# Sequential Substitution of a Minibinder against a DUF952 Domain-Containing Protein

## The starting design and its placement

The target was a DUF952 domain-containing protein from *Exiguobacterium*, possibly one domain of a longer chain.

Target sequence: MEPVIKIMTEAEYMIALSRGEINEPSLQSEGTIKCCTPQQIGKVVKKSYPGEAVVLVSLHVNRLGQLLHYELDEDGERYPHVYSAIPMTSVKQVQPYGSRDNGTVTYFAFERM

The starting binder was a minibinder of 76 residues.

Starting design: MAERIRFSFILRGKPFSAIFEGDEIREIYMPPDATPEEREVAREIIEIGLEFVTGDPEVAAKKMEELLKRVRARFQ

Structure prediction before any mutation:
């Protein structure tokens, strides 16, 4: 299975952490959360997140199951789309994009005790 | 009992954390080699972290974005 990546700003990621799920306006307005493959990361960052500090959120593809569909975009490429909010338990790994030193502040976590 | 939440982050490669109990900050951890500047920034990060839990996360996210821009400029 090809990896599926959700690109987010650091602020968006912190909101998702605090809420326990990735849920963005496109889910309500369009019915899906658009993600990308590893080969598509550079294009998406350049087009949709110019000049922003973003994190790459890798997903457990097997946990998404039938909610994951590849859809043709206007640029002629197929992108993975998830048809629900993505629980943080479906997140496999998070890493900063474009930083060799992991940035100045990284790896936020909220843990209920 | 009041809910307890551990908020953790890495600042300049070092681990920091705080315990939130209700709307109060408890048990702040800072590494012994944290500089005065890092301690000041960490306290600001922790205060905004509490706002994520007790307040409006959208407002907290905007405050965090602004702080992180200043922090990155300050340490570069």
């Amino acid at each position: 299975m090809e990896p599926v990546i959700k690109i987010m700003t650091e602020a968006e990621y912190m909101i998702a952490l605090s809420r326990g799920e990735i849920n963005e306006p496109s889910l309500q307005s369009e019915g899906t959360i658009k993600c990308c493959t590893p080969q598509q990361i550079g294009k998406v960052v350049k087009k949709s997140y110019p000049g922003e500090a973003v994190v790459l959120v890798s997903l457990h593809v097997n946990r998404l199951g039938q909610l994951l569909h590849y859809e043709l975009d206007e640029d002629g490429e197929r992108y993975p789309h998830v048809y629900s909010a993505i629980p943080m338990t479906s997140v496999k790994q998070v890493q900063p994009y474009g930083s060799r030193d992991n940035g100045t502040v990284t790896y936020f976590a909220f843990e209920r005790m | 009992m009041a809910e307890r939440i551990r908020f953790s982050f890495i600042l300049r490669g070092k681990p920091f954390s705080a315990i939130f109990e209700g709307d109060e900050i408890r048990e702040i951890y800072m590494p012994p080699d944290a500089t005065p500047e890092e301690r000041e920034v960490a306290r600001e990060i922790i205060e905004i972290g509490l706002e994520f839990v007790t307040g409006d996360p959208e407002v907290a996210a905007k405050k965090m974005e602004e702080l992180l821009k200043r922090v990155r400029a300050r340490f570069q």

The first strand of the binder ran alongside the target segment from Thr104 to Met113. Backbone hydrogen bonds joined binder residues Arg4, Arg6, Ser8, Ile10 and Arg12 to target residues Met113, Glu111, Ala109, Thr106 and Thr104, respectively. Between them, binder Ile5, Phe7 and Phe9 met a greasy surface that included target Phe108 and Phe110.

Two binder helices completed the site. Phe52 lay against target Met14, Ile15, Ser18 and Phe110, while Leu68 covered target Val105 and Phe108. Charge pairs sat around this core: binder Glu3 with target Arg112, Glu58 with Arg19, and Arg72 with Glu10.

All structures, and all effects of substitution described below, were computed from predicted models of the interface; none was measured. Each mutant was compared with the baseline, meaning the best design reached so far.

## Glu47→Arg

For the binder carrying Glu47→Arg, the predicted association with the target was on par with the baseline, which was retained. Residue 47 lay on the first helix and had no steady target contact with either side chain. The reversal of charge therefore removed no direct interaction. The only change listed was a further backbone hydrogen bond from binder Ile10 to target Tyr107.

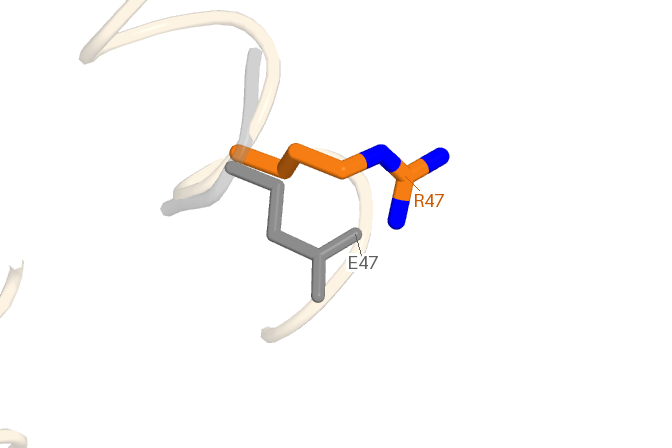
Close-up of Glu47→Arg, with no target residue close enough to be drawn; here and in later close-ups the old side chain is gray, the new one orange and target residues blue. Throughout, dashed lines are the polar contacts of just the one model drawn; the text goes by what most predictions agree on, which may be fewer bonds.

## Arg4→Glu with Leu68→Ala

Together, Arg4→Glu and Leu68→Ala likely disfavored complex formation, and the baseline stood. The mutant was not placed reliably on the target. Arg4 had lain against target Met113, and Leu68 had covered Val105 and Phe108. Alanine offers much less greasy surface than leucine, which may have weakened the second contact, but the pair did not show which substitution mattered more.

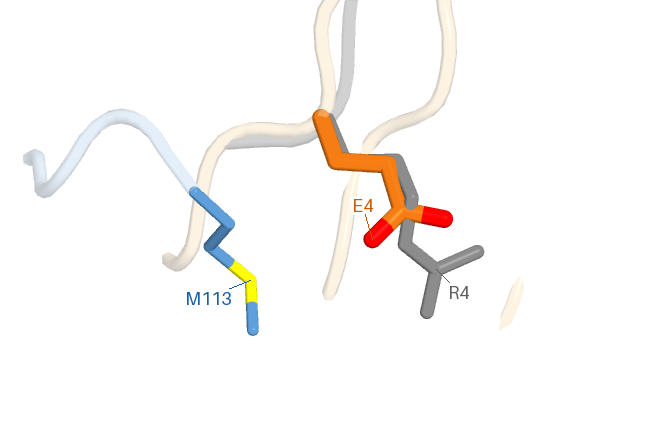
Close-up of Arg4→Glu, laid onto the pose of the earlier design, with target Met113.

## Glu3→Gly with Glu65→Asp

With Glu3→Gly and Glu65→Asp applied, binding to the target was presumably reduced, so the baseline was unchanged. Glu3 had formed a salt bridge with target Arg112, and Glu65, on the second helix, had rested against Ala11. Glycine cannot supply the charge for that salt bridge, a plausible contribution to the loss. The predicted placement became unreliable, however, and the two effects remained entangled.

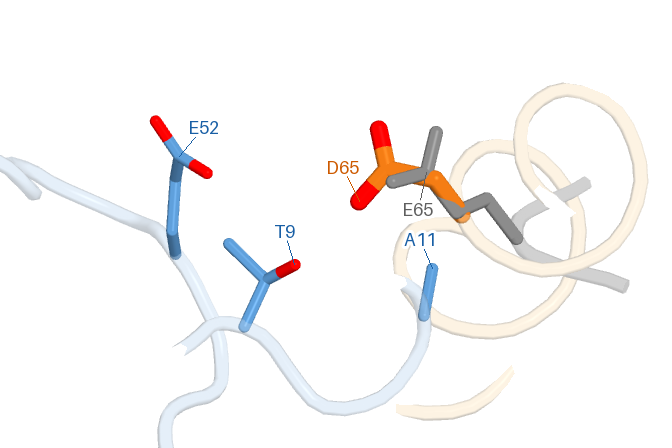
Close-up of Glu65→Asp, with target Thr9, Ala11 and Glu52.

## Ala61→Gly with Glu65→His

The mutant with Ala61→Gly and Glu65→His should bind the target more tightly than the baseline, according to the prediction, and it became the new baseline. Both residues sat on the second helix, facing the target helix. Ala61 had met Ile15; Gly61 made only light contact with Ala11 and Ile15. Glu65 had met Ala11; His65 lightly touched Ala11 and Glu52.

Elsewhere, binder Phe9 reached Val105 and Arg72 reached Ala53, although Arg72 gave up its salt bridge with Glu10. Replacing an acidic side chain near target Glu52 may have eased charge repulsion, but the separate contributions were not resolved.

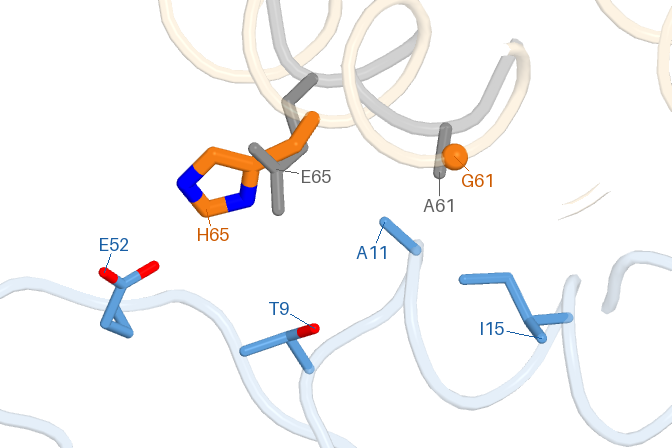
Close-up of Ala61→Gly and Glu65→His, with target Thr9, Ala11, Ile15 and Glu52.

## Ser8→Phe with His65→Arg

For the binder carrying Ser8→Phe and His65→Arg, the predicted association with the target was strongly disfavored relative to the baseline, which was kept. Ser8 had been joined to target Ala109 through backbone atoms, in the middle of the strand pairing. Phenylalanine is far bulkier and may not have been accommodated there. Since His65 changed as well and no dependable pose remained, this explanation is tentative.

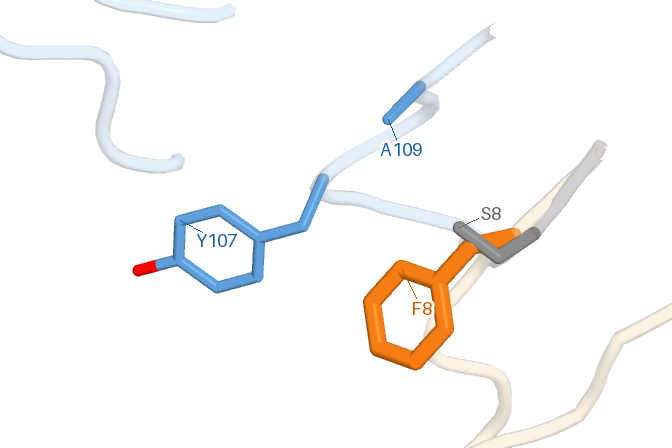
Close-up of Ser8→Phe, with target Tyr107 and Ala109.

## Ile10→Arg with Phe52→Met

Ile10→Arg and Phe52→Met likely disfavored complex formation, and neither was carried forward. Ile10 had lain against target Tyr107 and shared a backbone hydrogen bond with Thr106. Arg10 lost both, retaining only slight contact with Thr104, Val105 and Thr106. Met52 kept Met14, Ile15 and Phe110 and also met Ser18. The contacts thus pointed towards the charged residue at position 10, without isolating it.

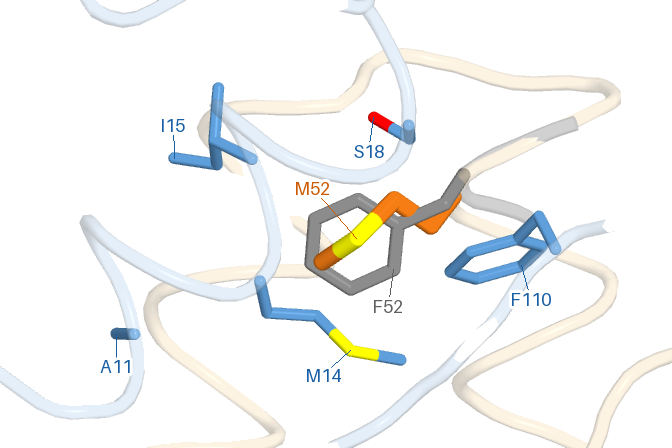
Close-up of Phe52→Met, with target Ala11, Met14, Ile15, Ser18 and Phe110.

## Arg4→Lys with Met64→Val

With Arg4→Lys and Met64→Val applied, binding to the target was presumably much reduced, and the baseline remained in place. Lysine preserved the positive charge at position 4, beside target Met113. Met64, on the second helix, had touched Met14 and Phe108. Valine is shorter and may have filled that area less well, but the prediction gave no trustworthy pose in which to test the idea.

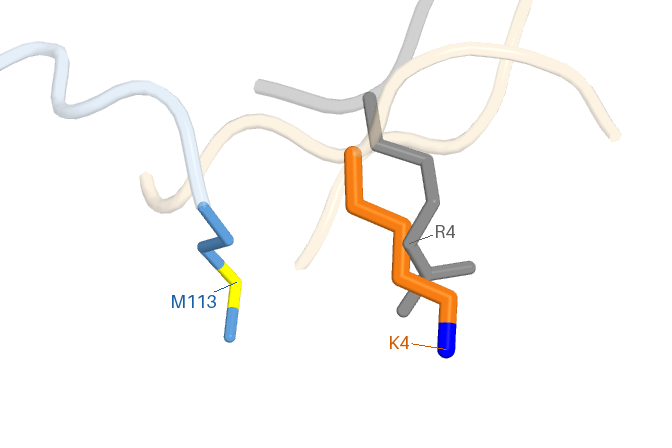
Close-up of Arg4→Lys, with target Met113.

## Ile45→His

The Ile45→His mutant should bind the target less tightly than the baseline, by this prediction, and was set aside. Ile45, on the first helix, had rested against target Val105. His45 instead formed a hydrogen bond to Thr106, and the binder shifted. Phe7 then lost Met14 and Phe9 lost Val105, while Phe52 gained Leu17. The new polar contact apparently did not repay the disturbance of the greasy contacts.

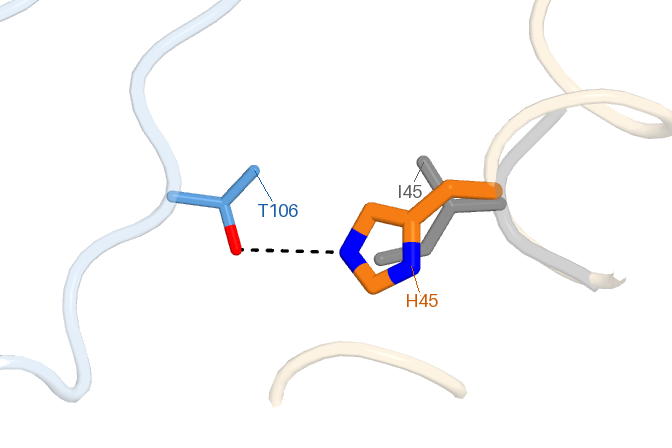
Close-up of Ile45→His, with the old binder laid onto the new pose and target Thr106 shown.

## Glu47→Arg on the revised baseline

For the binder carrying Glu47→Arg, now alongside Gly61 and His65, the predicted association with the target was strongly favored over the baseline, and the substitution was adopted. Arg47 still had no steady target contact. Binder Arg72, however, gained side-chain hydrogen bonds to the backbone of target Asp101 and Val105, while Phe9 and Ile45 lost contact with Val105. The gain may have involved the altered Arg72 contacts, but how residue 47 influenced them was not evident.

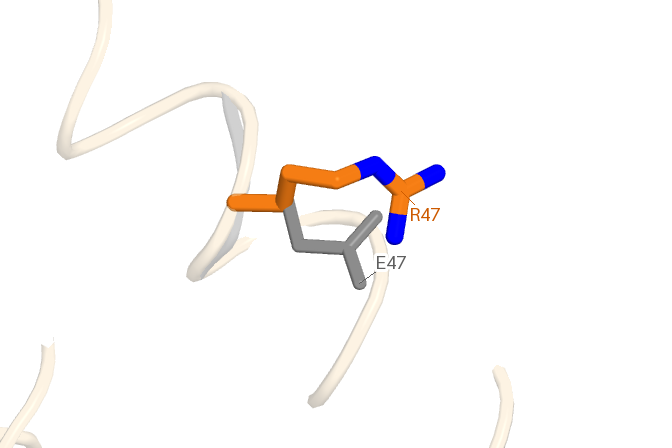
Close-up of Glu47→Arg in the revised binder, with no target residue close enough to be drawn.

## Tyr29→Ile with Glu37→Ala

Tyr29→Ile and Glu37→Ala likely disfavored complex formation, so the baseline was retained. Neither position touched the target before or after substitution. Phe9 and Ile45 regained Val105, but Arg72 lost its hydrogen bond to the backbone of Asp101. These mixed changes did not account clearly for the result.

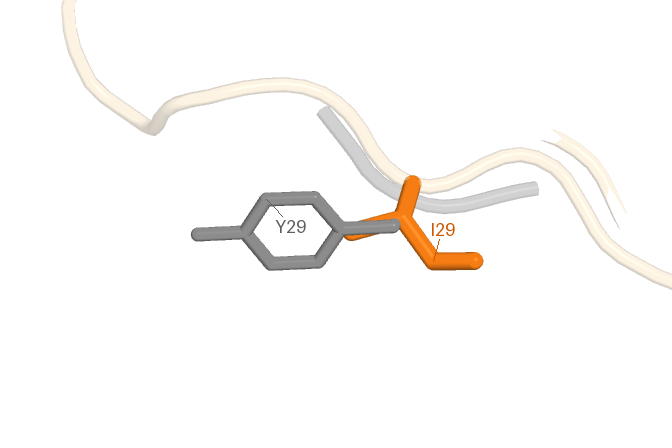
Close-up of Tyr29→Ile, with no target residue close enough to be drawn.

## Phe52→Tyr with Arg72→Tyr

With Phe52→Tyr and Arg72→Tyr applied, binding to the target was presumably much reduced, and both were discarded. Tyr52 kept Phe110 but exchanged Met14, Ile15 and Ser18 for Leu17, Gly20 and Met88, with a hydrogen bond to the backbone of Leu17. Tyr72 touched Thr104 and lost both hydrogen bonds made by Arg72. Binder Glu58 also lost its salt bridge with Arg19. The loss of charged and polar contacts may have contributed, though the two substitutions could not be separated.

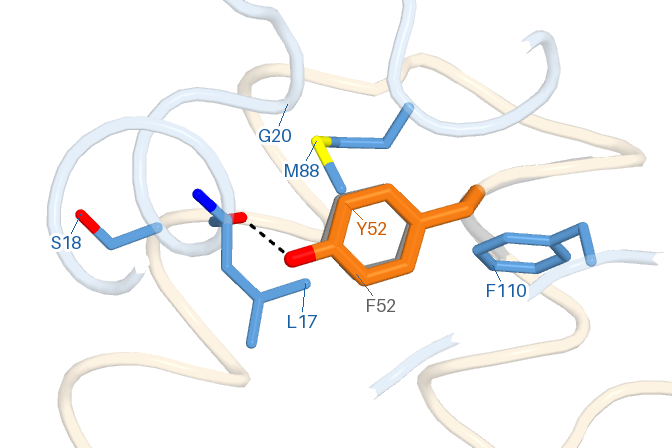
Close-up of Phe52→Tyr, with the old binder laid onto the new pose and target Leu17, Ser18, Gly20, Met88 and Phe110 shown.

## Ile5→Ser with Phe52→Asn

The mutant with Ile5→Ser and Phe52→Asn should bind the target far less tightly than the baseline, as modelled, and the baseline stood. Ile5 had met Phe110 from the strand; Phe52 had met Phe110, Met14, Ile15 and Ser18 from the helix. Both replacements were smaller and polar, a poor match for this largely greasy surface, and the expected placement was lost.

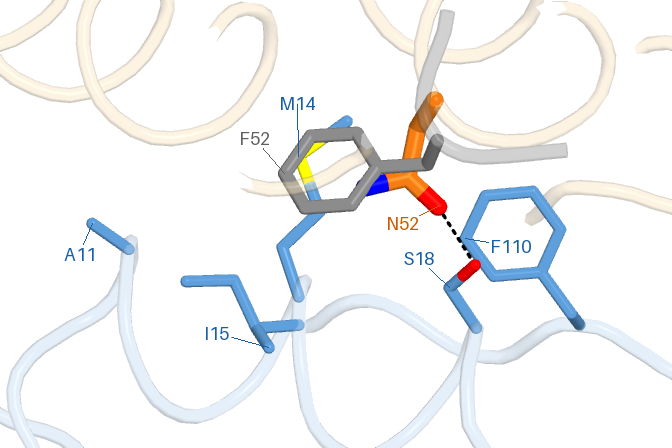
Close-up of Phe52→Asn, with target Ala11, Met14, Ile15, Ser18 and Phe110.

## Leu68→Ala

For the binder carrying Leu68→Ala alone, the predicted association with the target was strongly disfavored relative to the baseline, which was unchanged. Leu68 had covered target Val105 and Phe108 from the second helix. Removing most of its greasy side chain probably weakened that contact, and no reliable pose remained. Here the loss could be assigned to position 68 itself.

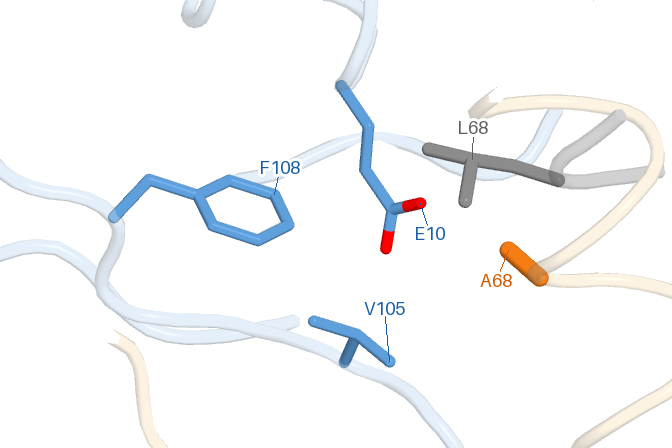
Close-up of Leu68→Ala, with target Glu10, Val105 and Phe108.

## Ile5→Lys with Ser8→Asn

Ile5→Lys and Ser8→Asn likely disfavored complex formation by a wide margin, and neither was kept. Ile5 had rested against Phe110, where a charged lysine would be expected to suit the greasy surroundings poorly. Ser8 had been held to Ala109 through backbone atoms. The binding pose became uncertain, leaving the share of each substitution unknown.

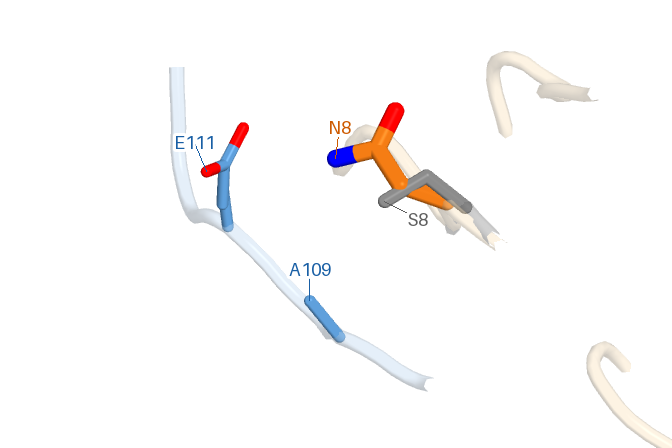
Close-up of Ser8→Asn, laid onto the pose of the earlier design, with target Ala109 and Glu111.

## Glu3→Trp with Ile5→Leu

With Glu3→Trp and Ile5→Leu applied, binding to the target was presumably much reduced, and the baseline was retained. Trp3 still lay against target Arg112 but could not replace the salt bridge made by Glu3. Leu5 met Arg112 instead of Phe110, despite being as greasy as isoleucine. Arg72 also lost Ala53 and its hydrogen bond to the backbone of Asp101. The lost charge pairing may have contributed, but the pair left its weight unsettled.

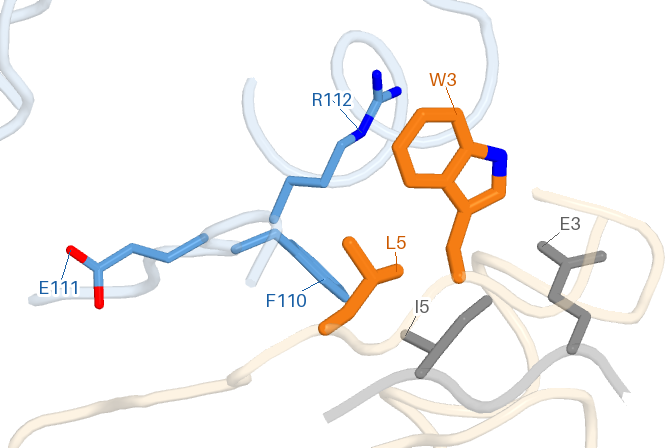
Close-up of Ile5→Leu and Glu3→Trp, with target Phe110, Glu111 and Arg112.

## Glu37→Ala with Val41→Ala

The mutant with Glu37→Ala and Val41→Ala should bind the target more tightly than the baseline, according to the prediction, and it became the new baseline. Both positions lay on the first helix without steady target contact, before or after. The one listed gain was contact between binder His65 and target Thr9, which did not by itself explain the improvement.

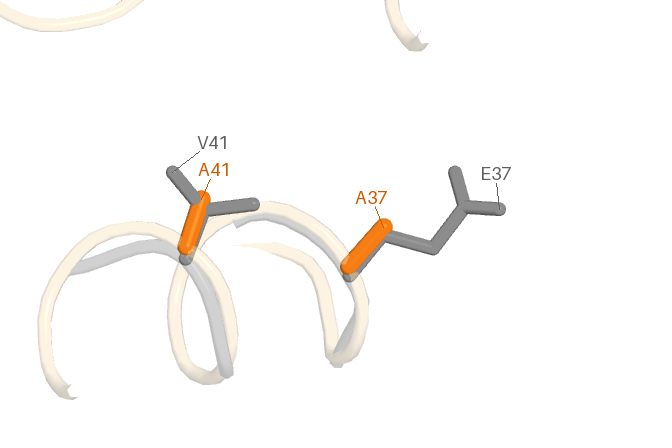
Close-up of Glu37→Ala and Val41→Ala, with no target residue close enough to be drawn.

## Arg4→Tyr with Phe9→Val

For the binder carrying Arg4→Tyr and Phe9→Val, the predicted association with the target was strongly disfavored relative to the baseline, and the pair was rejected. Tyr4 preserved both the contact and the backbone hydrogen bond with Met113, and Val9 still touched Phe108. Arg72 even gained a salt bridge with Glu10. Ile45 lost Phe108, however, and Met64 lost Met14. The smaller valine may have supported the greasy core less well, but the contacts only partly explained so large a loss.

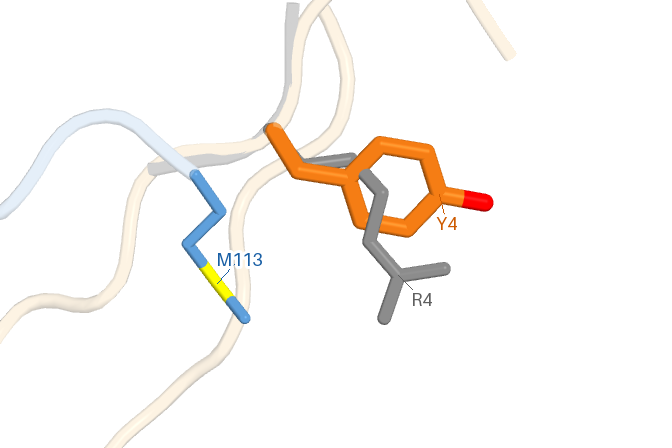
Close-up of Arg4→Tyr, with the old binder laid onto the new pose and target Met113 shown.

## Gly49→Ala with Phe52→Ser

Gly49→Ala and Phe52→Ser likely disfavored complex formation strongly, and the baseline was kept. Gly49 had only grazed Phe110, whereas Phe52 had covered Met14, Ile15, Ser18 and Phe110. Serine is small and polar and could not replace that aromatic surface, a probable contribution to the loss of a dependable pose. The effect of Ala49 was not isolated.

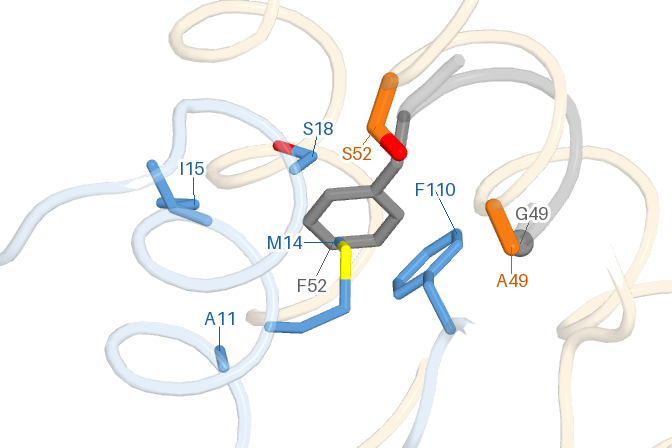
Close-up of Phe52→Ser and Gly49→Ala, with target Ala11, Met14, Ile15, Ser18 and Phe110.

## The best design and what the target favors

The best design combined Glu37→Ala, Val41→Ala, Glu47→Arg, Ala61→Gly and Glu65→His. Its predicted binding was far better than that of the starting design.

Final design: MAERIRFSFILRGKPFSAIFEGDEIREIYMPPDATPAEREAAREIIRIGLEFVTGDPEVAGKKMHELLKRVRARFQ

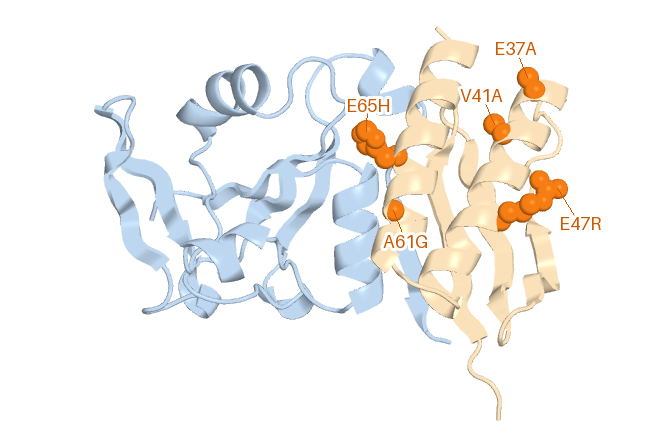
The whole final complex, with the target pale blue, the binder pale orange and the side chains that differ from the start shown as orange spheres.

The predictions favored a strand paired with target residues Thr104 to Met113, backed by two helices with greasy faces. Leucine at binder position 68, against Val105 and Phe108, had the clearest support, because its replacement by alanine was tested alone. Isoleucine at position 45 was also preferred to histidine in a single substitution.

At position 52, phenylalanine was retained over methionine, tyrosine, asparagine and serine. At position 5, isoleucine was retained over serine, lysine and leucine. All those alternatives arrived with partners, so the preferences are less certain; the polar replacements nevertheless suited the greasy surroundings poorly on chemical grounds. Position 10 likewise appeared better served by isoleucine than by arginine. Serine at position 8 is best left alone, since both pairs that altered it fared much worse.

Around the core, the predictions favored keeping Glu3 opposite target Arg112, Glu58 opposite Arg19, and Arg72 near Ala53, Asp101 and Val105. His65, beside Thr9 and Glu52, was supported only in combination with Gly61. Arg47 helped only on the revised baseline, and alanines at positions 37 and 41 only as a pair, which shows that residues away from the target can matter and that their value may depend on the rest of the design. Above all, the predictions advise against shrinking the greasy contacts or placing charge within them.